The target was a DUF2188 domain-containing protein from Alphaproteobacteria.

Target sequence: MARALHIVINSMDRWWVDFEGRATGPFETIQQAAVEAQAIARVTARETGRIAEVLAPDASGKYWVVWTSARDGAPKALEFLTGQAA

Starting nanobody, numbered sequentially along the chain: EVQLVESGGGLVQPGRSLTLSCAASGFTDYILYDGWYRQAPGKQRELVAAIIGDITNYADSVKGRFTISRDNAKNSIYLQMNSLRPEDTALYYCARDVISSSLRSYQYWGQGTQVTVSS

Backbone model:
Amino acid sequence: MARALHIVINSMDRWWVDFEGRATGPFETIQQAAVEAQAIARVTARETGRIAEVLAPDASGKYWVVWTSARDGAPKALEFLTGQAA
Amino acid sequence: EVQLVESGGGLVQPGRSLTLSCAASGFTDYILYDGWYRQAPGKQRELVAAIIGDITNYADSVKGRFTISRDNAKNSIYLQMNSLRPEDTALYYCARDVISSSLRSYQYWGQGTQVTVSS
């Protein structure tokens, strides 16, 4: 089963969540978008049985899996995306 | 091998309409968003319209006059420009942001198509 990717996107100075062509937004911060992406991904995992993931970029444009339904994921990686180490 | 090719630019009178097209080919990575940018002489390039999934967004200067759309079957992105003004005169570029299999984002550009709005 293909992983269900929920992608946090920066465009026009706003943040968005895309899941397979369905977009949610705008959000003012990456943290707001990532929290919403996680909420959507939890629903995706429950309703479809797929492994759901949230992907978000760091300041260099590298994307990271910041939440996954494959384990009891926590949003700890959101602090990484702000450039603040935990 | 990836390619974006704009077309549809030209010289038009103020108040008229123009449709720009962007043919995309060779892309296999996940599309983050598509956008139309413009650059007038002596000015910085600015993003005027973007399509993210099924949502469109616009710069204030074009909101209500310009419409971005995407036809995935034709691998094409369009910009419908209505009520054109002299200040819309610019080189218009299609751009696509993708995320690669290595989880890096990349932005690709077309060559641009000139739009000139004058009496």

All structures and changes in binding described here came from computation, and none was measured.

## Trial 1: Y33R+D54I+Y58R

In the starting binder, the first parent sequence, Tyr33 of CDR1 rested against target Ile9 and Ser11. In CDR2, Asp54 hydrogen-bonded to the target backbone at Gly21 and Ala23 and lay against Arg22, while Tyr58 grazed target Met12.

The variant was predicted to bind much more weakly. It had no reliably modelled position on the target, so the loss could not be traced to any one edit.

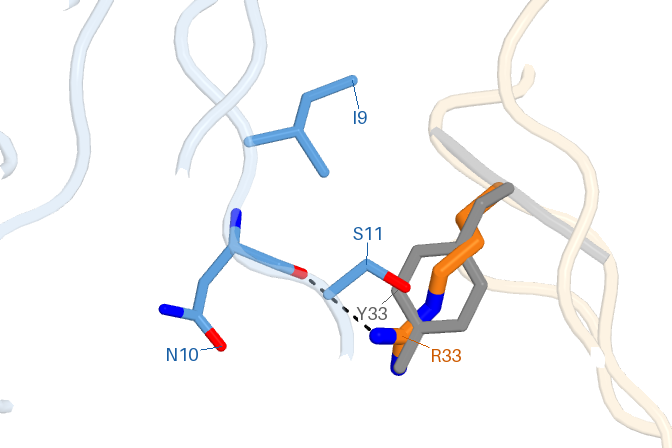
Y33R beside target Ile9, Asn10 and Ser11, with the old side chain gray, the new one orange and target residues blue. The close-ups each come from a single predicted structure, whose polar contacts are dashed; the text goes by what most predictions agree on, which may be fewer bonds.

## Trial 2: I55N+S102T+L103P

Binder Ile55 touched target Trp16, Ala23 and Thr24. In CDR3, Ser102 brushed target Lys62, while Leu103 lay against Lys62 and Tyr63 and shared a backbone hydrogen bond with the latter.

These edits were predicted to be very harmful, and no dependable complex emerged. Proline lacks an amide hydrogen and restricts the chain, so it may have disrupted the backbone pairing, though it was not tested alone.

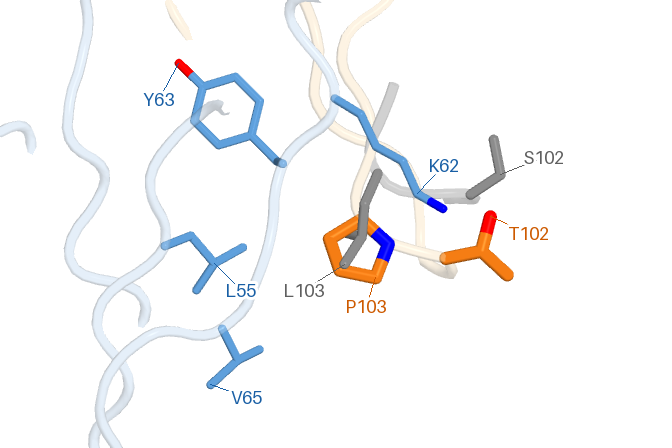
L103P and S102T near target Leu55, Lys62, Tyr63 and Val65.

## Trial 3: Y33D+I55L

Aspartate replaced binder Tyr33, beside target Ile9 and Ser11, and leucine replaced binder Ile55, beside target Trp16, Ala23 and Thr24.

Predicted binding was far weaker. The variant could not be placed with confidence, leaving no contacts to explain why.

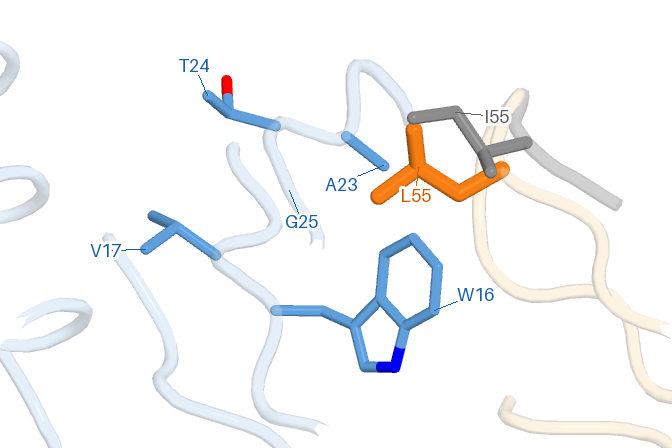
I55L laid onto the parent sequence's pose, near target Trp16, Ala23 and Thr24.

## Trial 4: I55K+L103Q

Two hydrophobic binder residues became polar: Ile55, which touched target Trp16, Ala23 and Thr24, and Leu103, which touched target Lys62 and Tyr63.

This variant was predicted to bind more tightly and became the parent sequence. Lys55 still lay against target Trp16 and Ala23 and added a hydrogen bond to the Ala23 backbone. Gln103 kept only the backbone bond to Tyr63. Elsewhere, binder Ile99 reached target Ile7 and binder Arg104 bonded to target Ser60, while binder Tyr30 lost its bond to target Glu20. Lysine may suit its site because its carbon chain can cover a ring while its tip donates a hydrogen bond, but the two edits were not separated here.

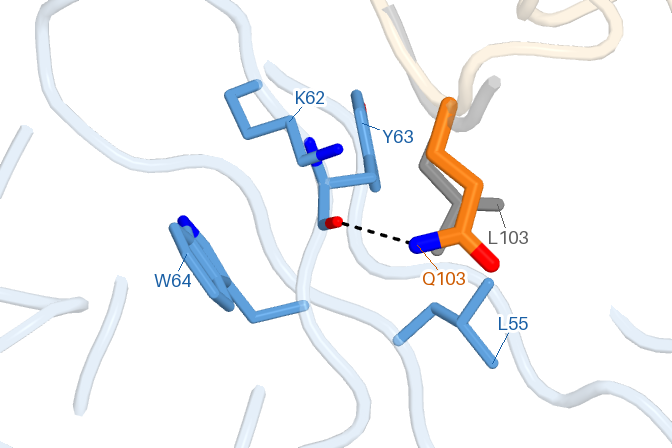
L103Q beside target Leu55, Lys62, Tyr63 and Trp64.

## Trial 5: Y33L+I52Y

Binder Tyr33, now touching target Ser11, became leucine, and binder Ile52, against target Ser11 and Trp16, became tyrosine.

The pair was predicted to be very harmful. No trustworthy arrangement was found, so crowding by the larger ring at position 52 is only a possibility.

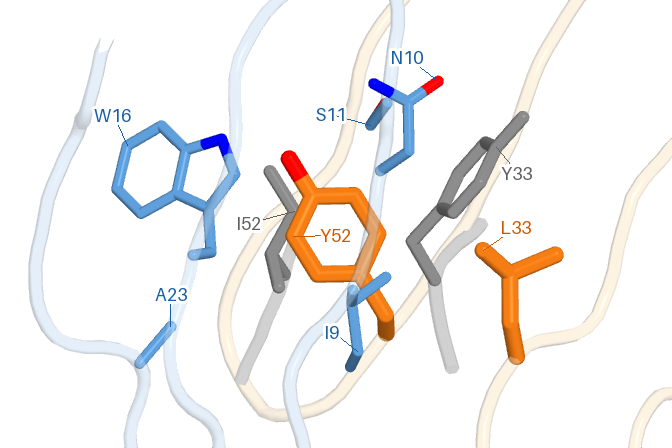
I52Y and Y33L near target Ile9, Ser11 and Trp16.

## Trial 6: G53L+D54Q+I99L

Binder Gly53 lay just within reach of target Asp18, Gly21 and Ala23, and its neighbour Asp54 held the target from Gly21 to Ala23. Binder Ile99 touched target Ile7 and Tyr63.

With all three replaced, the nanobody was predicted to bind much more weakly. Leu53 pressed against target Asp18 and Gly21 through Ala23, Gln54 lacked the aspartate's hydrogen bonds, and Leu99 touched only Tyr63. Added bulk may have pushed CDR2 out of its backbone pairing, a cost that new contacts need not repay.

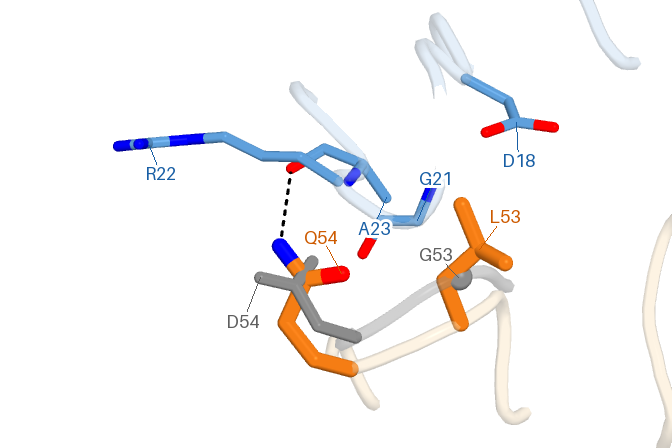
G53L and D54Q beside target Asp18, Gly21, Arg22 and Ala23.

## Trial 7: N57I+Q103W

Binder Asn57 sat against target Met12 and Trp16, and binder Gln103 paired with the backbone of target Tyr63.

Replacing both was predicted to be harmful. Ile57 kept the same partners, while Trp103 retained the backbone bond and added contact with target Leu55 and Tyr63. Binder Ile99 lost target Ile7, but these contacts did not clearly explain the decline.

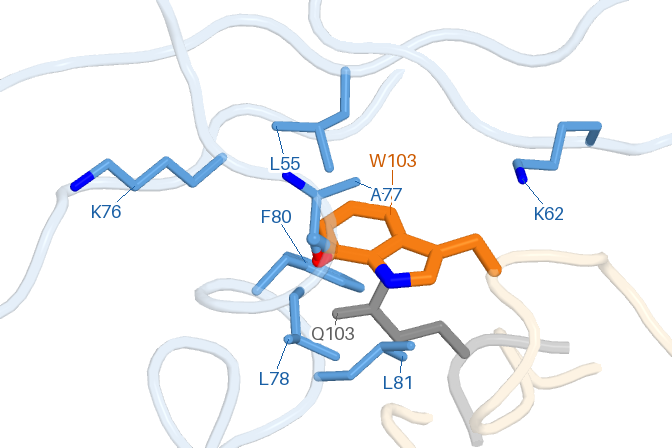
Q103W near target Leu55, Lys62, Leu78 and Phe80.

## Trial 8: L32I+K55I+R104E

Binder Leu32 nestled against target Ile9 and Tyr63, and Lys55 against target Trp16 and Ala23. Binder Arg104 hydrogen-bonded to target Ser60 and lay along Lys62.

The prediction was for much weaker binding. Ile32 kept the same neighbours, Ile55 lost the hydrogen bond to Ala23, and Glu104 exchanged the Ser60 bonds for a salt bridge with Lys62. That charge pair apparently could not offset the lost bonds or the altered branching at position 32.

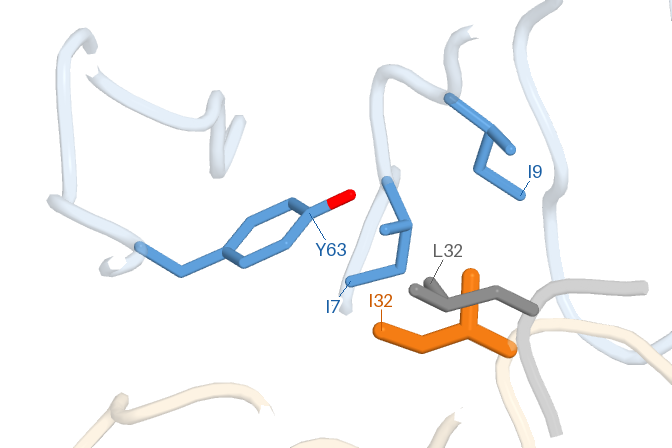
L32I beside target Ile7, Ile9 and Tyr63.

## Trial 9: Y30R+K55Y+S105I

Each binding loop received an edit. Binder Tyr30 touched target Ile7 and bonded to Asp18, Lys55 held target Trp16 and Ala23, and Ser105 bonded to the backbone of target Gly61.

The combination was predicted to be very harmful, and the nanobody docked differently. Arg30 bonded to the target's Asn10 backbone, Tyr55 moved to target Leu5, Glu53, Leu55 and Val65, and Ile105 met target Asp18, Gly21 and Ala23. Removing several anchors together probably undermined the original arrangement.

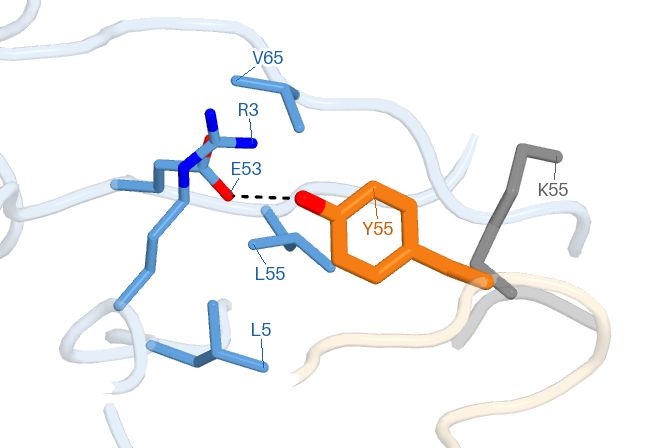
K55Y, with the old binder laid onto the new pose, near target Leu5, Glu53, Leu55 and Val65.

## Trial 10: I99L

Binder Ile99, in contact with target Ile7 and Tyr63, was exchanged for its isomer leucine.

The edit was predicted to be helpful and joined the parent sequence. Leu99 touched only Tyr63, so the contacts alone did not explain the gain; leucine's shape may fit the ring or the loop better. The result suggested that the loss in trial 6 came from the CDR2 edits.

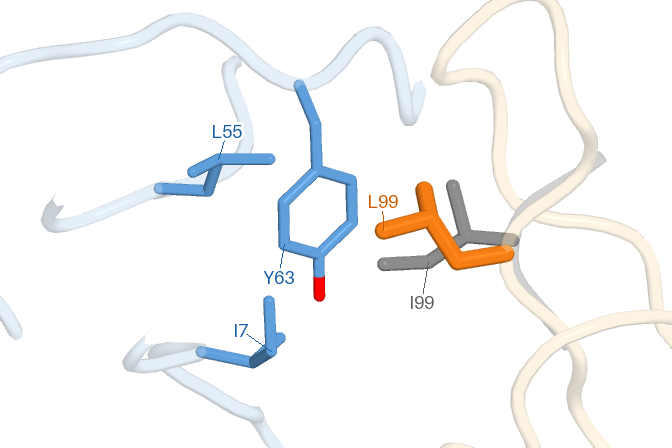
I99L near target Ile7, Leu55 and Tyr63.

## Trial 11: D54S

Serine replaced binder Asp54, which bonded to the backbone of target Gly21 and Ala23 and leaned on Arg22.

The variant was predicted to bind more weakly. Ser54 preserved those bonds but lost Arg22, and binder Lys55 lost its own bond to Ala23. Aspartate's negative charge may both complement the target arginine and help position the neighbouring lysine.

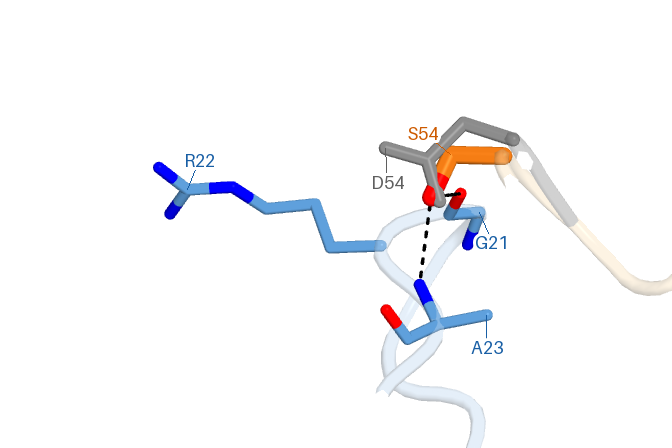
D54S beside target Gly21, Arg22 and Ala23.

## Trial 12: G53Y

Binder Gly53, which only skimmed target Asp18, Gly21 and Ala23, was given an aromatic side chain.

Predicted binding fell sharply. Tyr53 touched Gly21, but binder Asp54 lost its Gly21 bond and Arg22 contact, and binder Gln103 lost a bond to target Tyr63. As with leucine in trial 6, a bulky residue here seemed to prevent the close approach that glycine allowed.

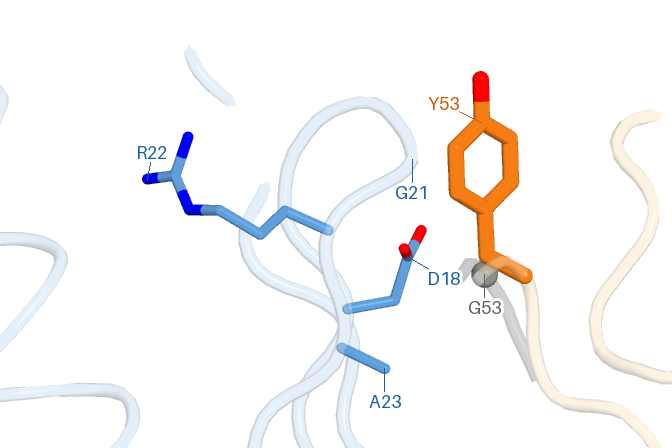
G53Y beside target Asp18, Gly21, Arg22 and Ala23.

## Trial 13: L32V

Binder Leu32, against target Ile9 and Tyr63, became valine, another branched hydrophobic residue.

This edit was predicted to be very harmful. Val32 made no lasting target contact. Binder Tyr30 also lost target Ile7 and Asp18, and Gln103 lost a bond to target Tyr63, although binder Tyr33 now touched Asp18. Leucine's extra reach probably seated CDR1 and supported its neighbours.

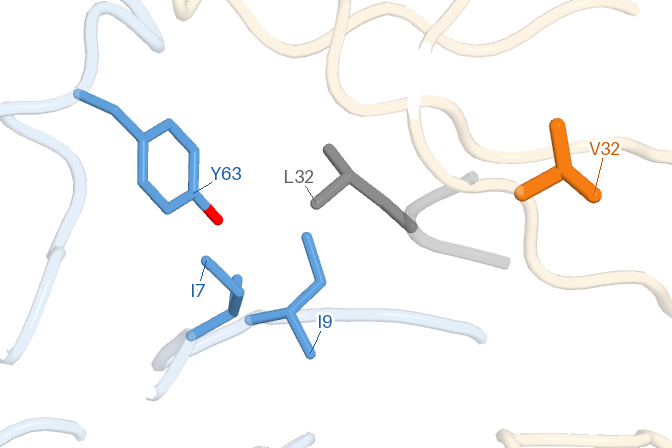
L32V near target Ile7, Ile9 and Tyr63.

## Trial 14: R104P

Proline replaced binder Arg104, which bonded to target Ser60 and ran alongside Lys62.

The nanobody was predicted to bind far more weakly. Pro104 still touched Lys62, but the Ser60 bonds disappeared, as did backbone bonds from binder Ser102 to target Lys62 and from binder Gln103 to target Tyr63. The rigid ring likely bent CDR3 away from the target strand.

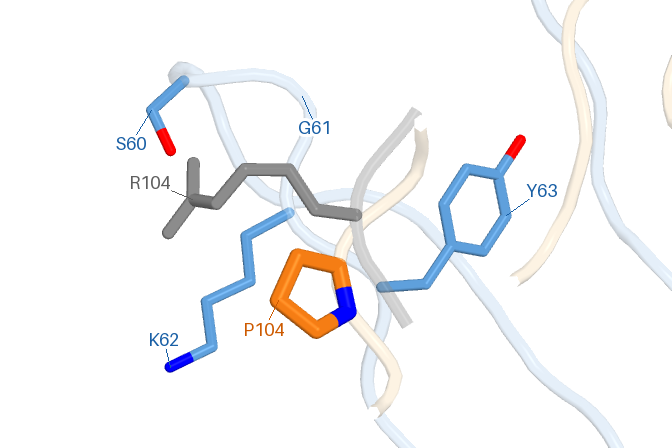
R104P beside target Ser60, Gly61, Lys62 and Tyr63.

## Trial 15: K55V

Binder Lys55, which covered target Trp16 and Ala23 and bonded to the Ala23 backbone, became valine.

Weaker binding was predicted. Val55 kept both neighbours, but its side chain could not form the hydrogen bond, supporting the idea that lysine's polar tip mattered.

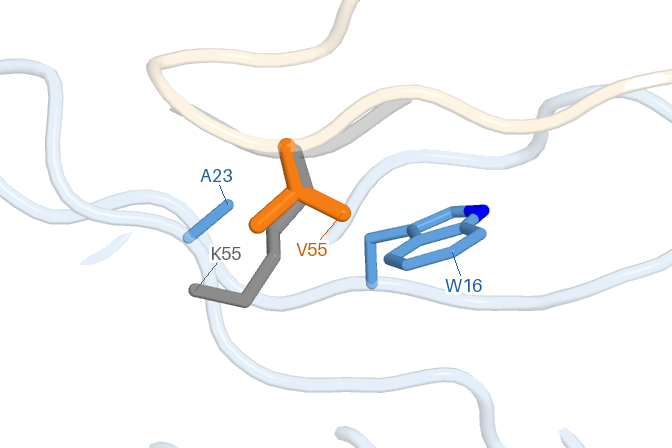
K55V beside target Trp16 and Ala23.

## Trial 16: Y33E+D97R+Q103L

Binder Tyr33 touched target Ser11, while binder Asp97 had no consistent target partner. Gln103, here returned to leucine, lay against target Tyr63 and bonded to its backbone.

The variant was predicted to bind more tightly, and all three edits were kept. Glu33 hydrogen-bonded to Ser11, Arg97 bonded to the backbone of target Asn10, and Leu103 retained contact and backbone pairing with Tyr63. Binder Asn57 gained contact with target Met12, while Arg104 lost its bonds to target Ser60. The new polar contacts may have secured the strand carrying Asn10 and Ser11, though no edit could be credited alone.

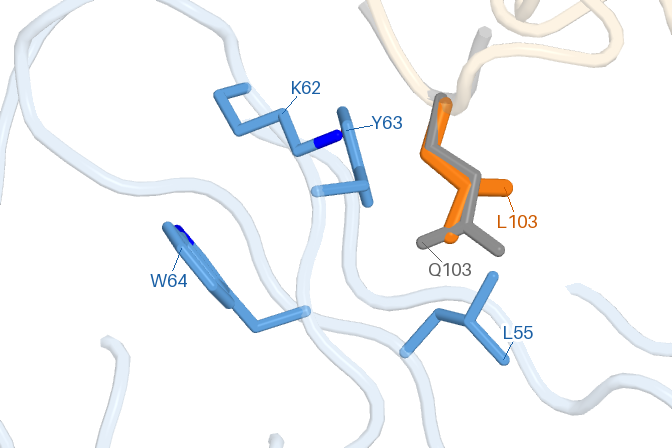
Q103L beside target Leu55, Lys62, Tyr63 and Trp64.

## The final design

The best design came from trial 16. It differed from the start by Y33E+I55K+D97R+I99L and was predicted to bind much more tightly than that first sequence.

Final sequence: EVQLVESGGGLVQPGRSLTLSCAASGFTDYILEDGWYRQAPGKQRELVAAIIGDKTNYADSVKGRFTISRDNAKNSIYLQMNSLRPEDTALYYCARRVLSSSLRSYQYWGQGTQVTVSS

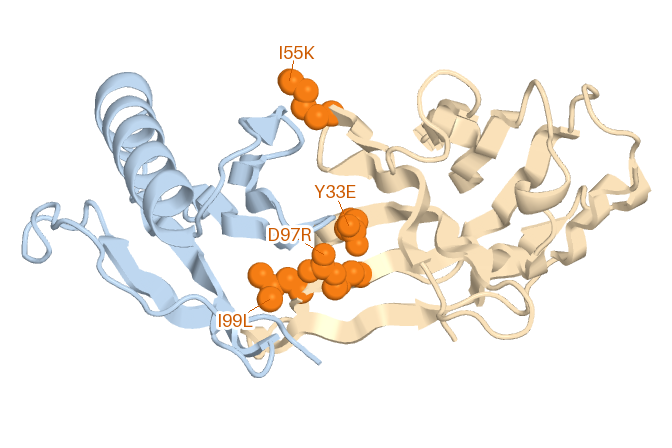
The final complex, with the target pale blue, the binder pale orange and side chains that differ from the start as orange spheres.

## What this target wants

The predictions favored backbone pairing at two sites: binder position 54 with target Gly21, and binder positions 103 and 105 with target Tyr63 and Gly61. Hydrophobic contacts accompanied these, with binder Leu32, Leu99 and Leu103 around target Tyr63, Tyr30 on target Ile7, and Ile52 on target Ile9 and Trp16. Shape appeared to matter, since leucine outperformed valine at 32 and isoleucine at 99.

In CDR2, the predictions preferred tiny Gly53, acidic Asp54 beside target Arg22, and long, hydrogen-bonding Lys55 at target Ala23. Binder Glu33 and Arg97, reaching target Ser11 and Asn10, were supported only together with Q103L.

The predictions argued against bulk at binder position 53, shorter side chains at 32, 54 or 55, and proline in the paired stretch of CDR3. New contacts generally did not compensate when the backbone pairing was disturbed.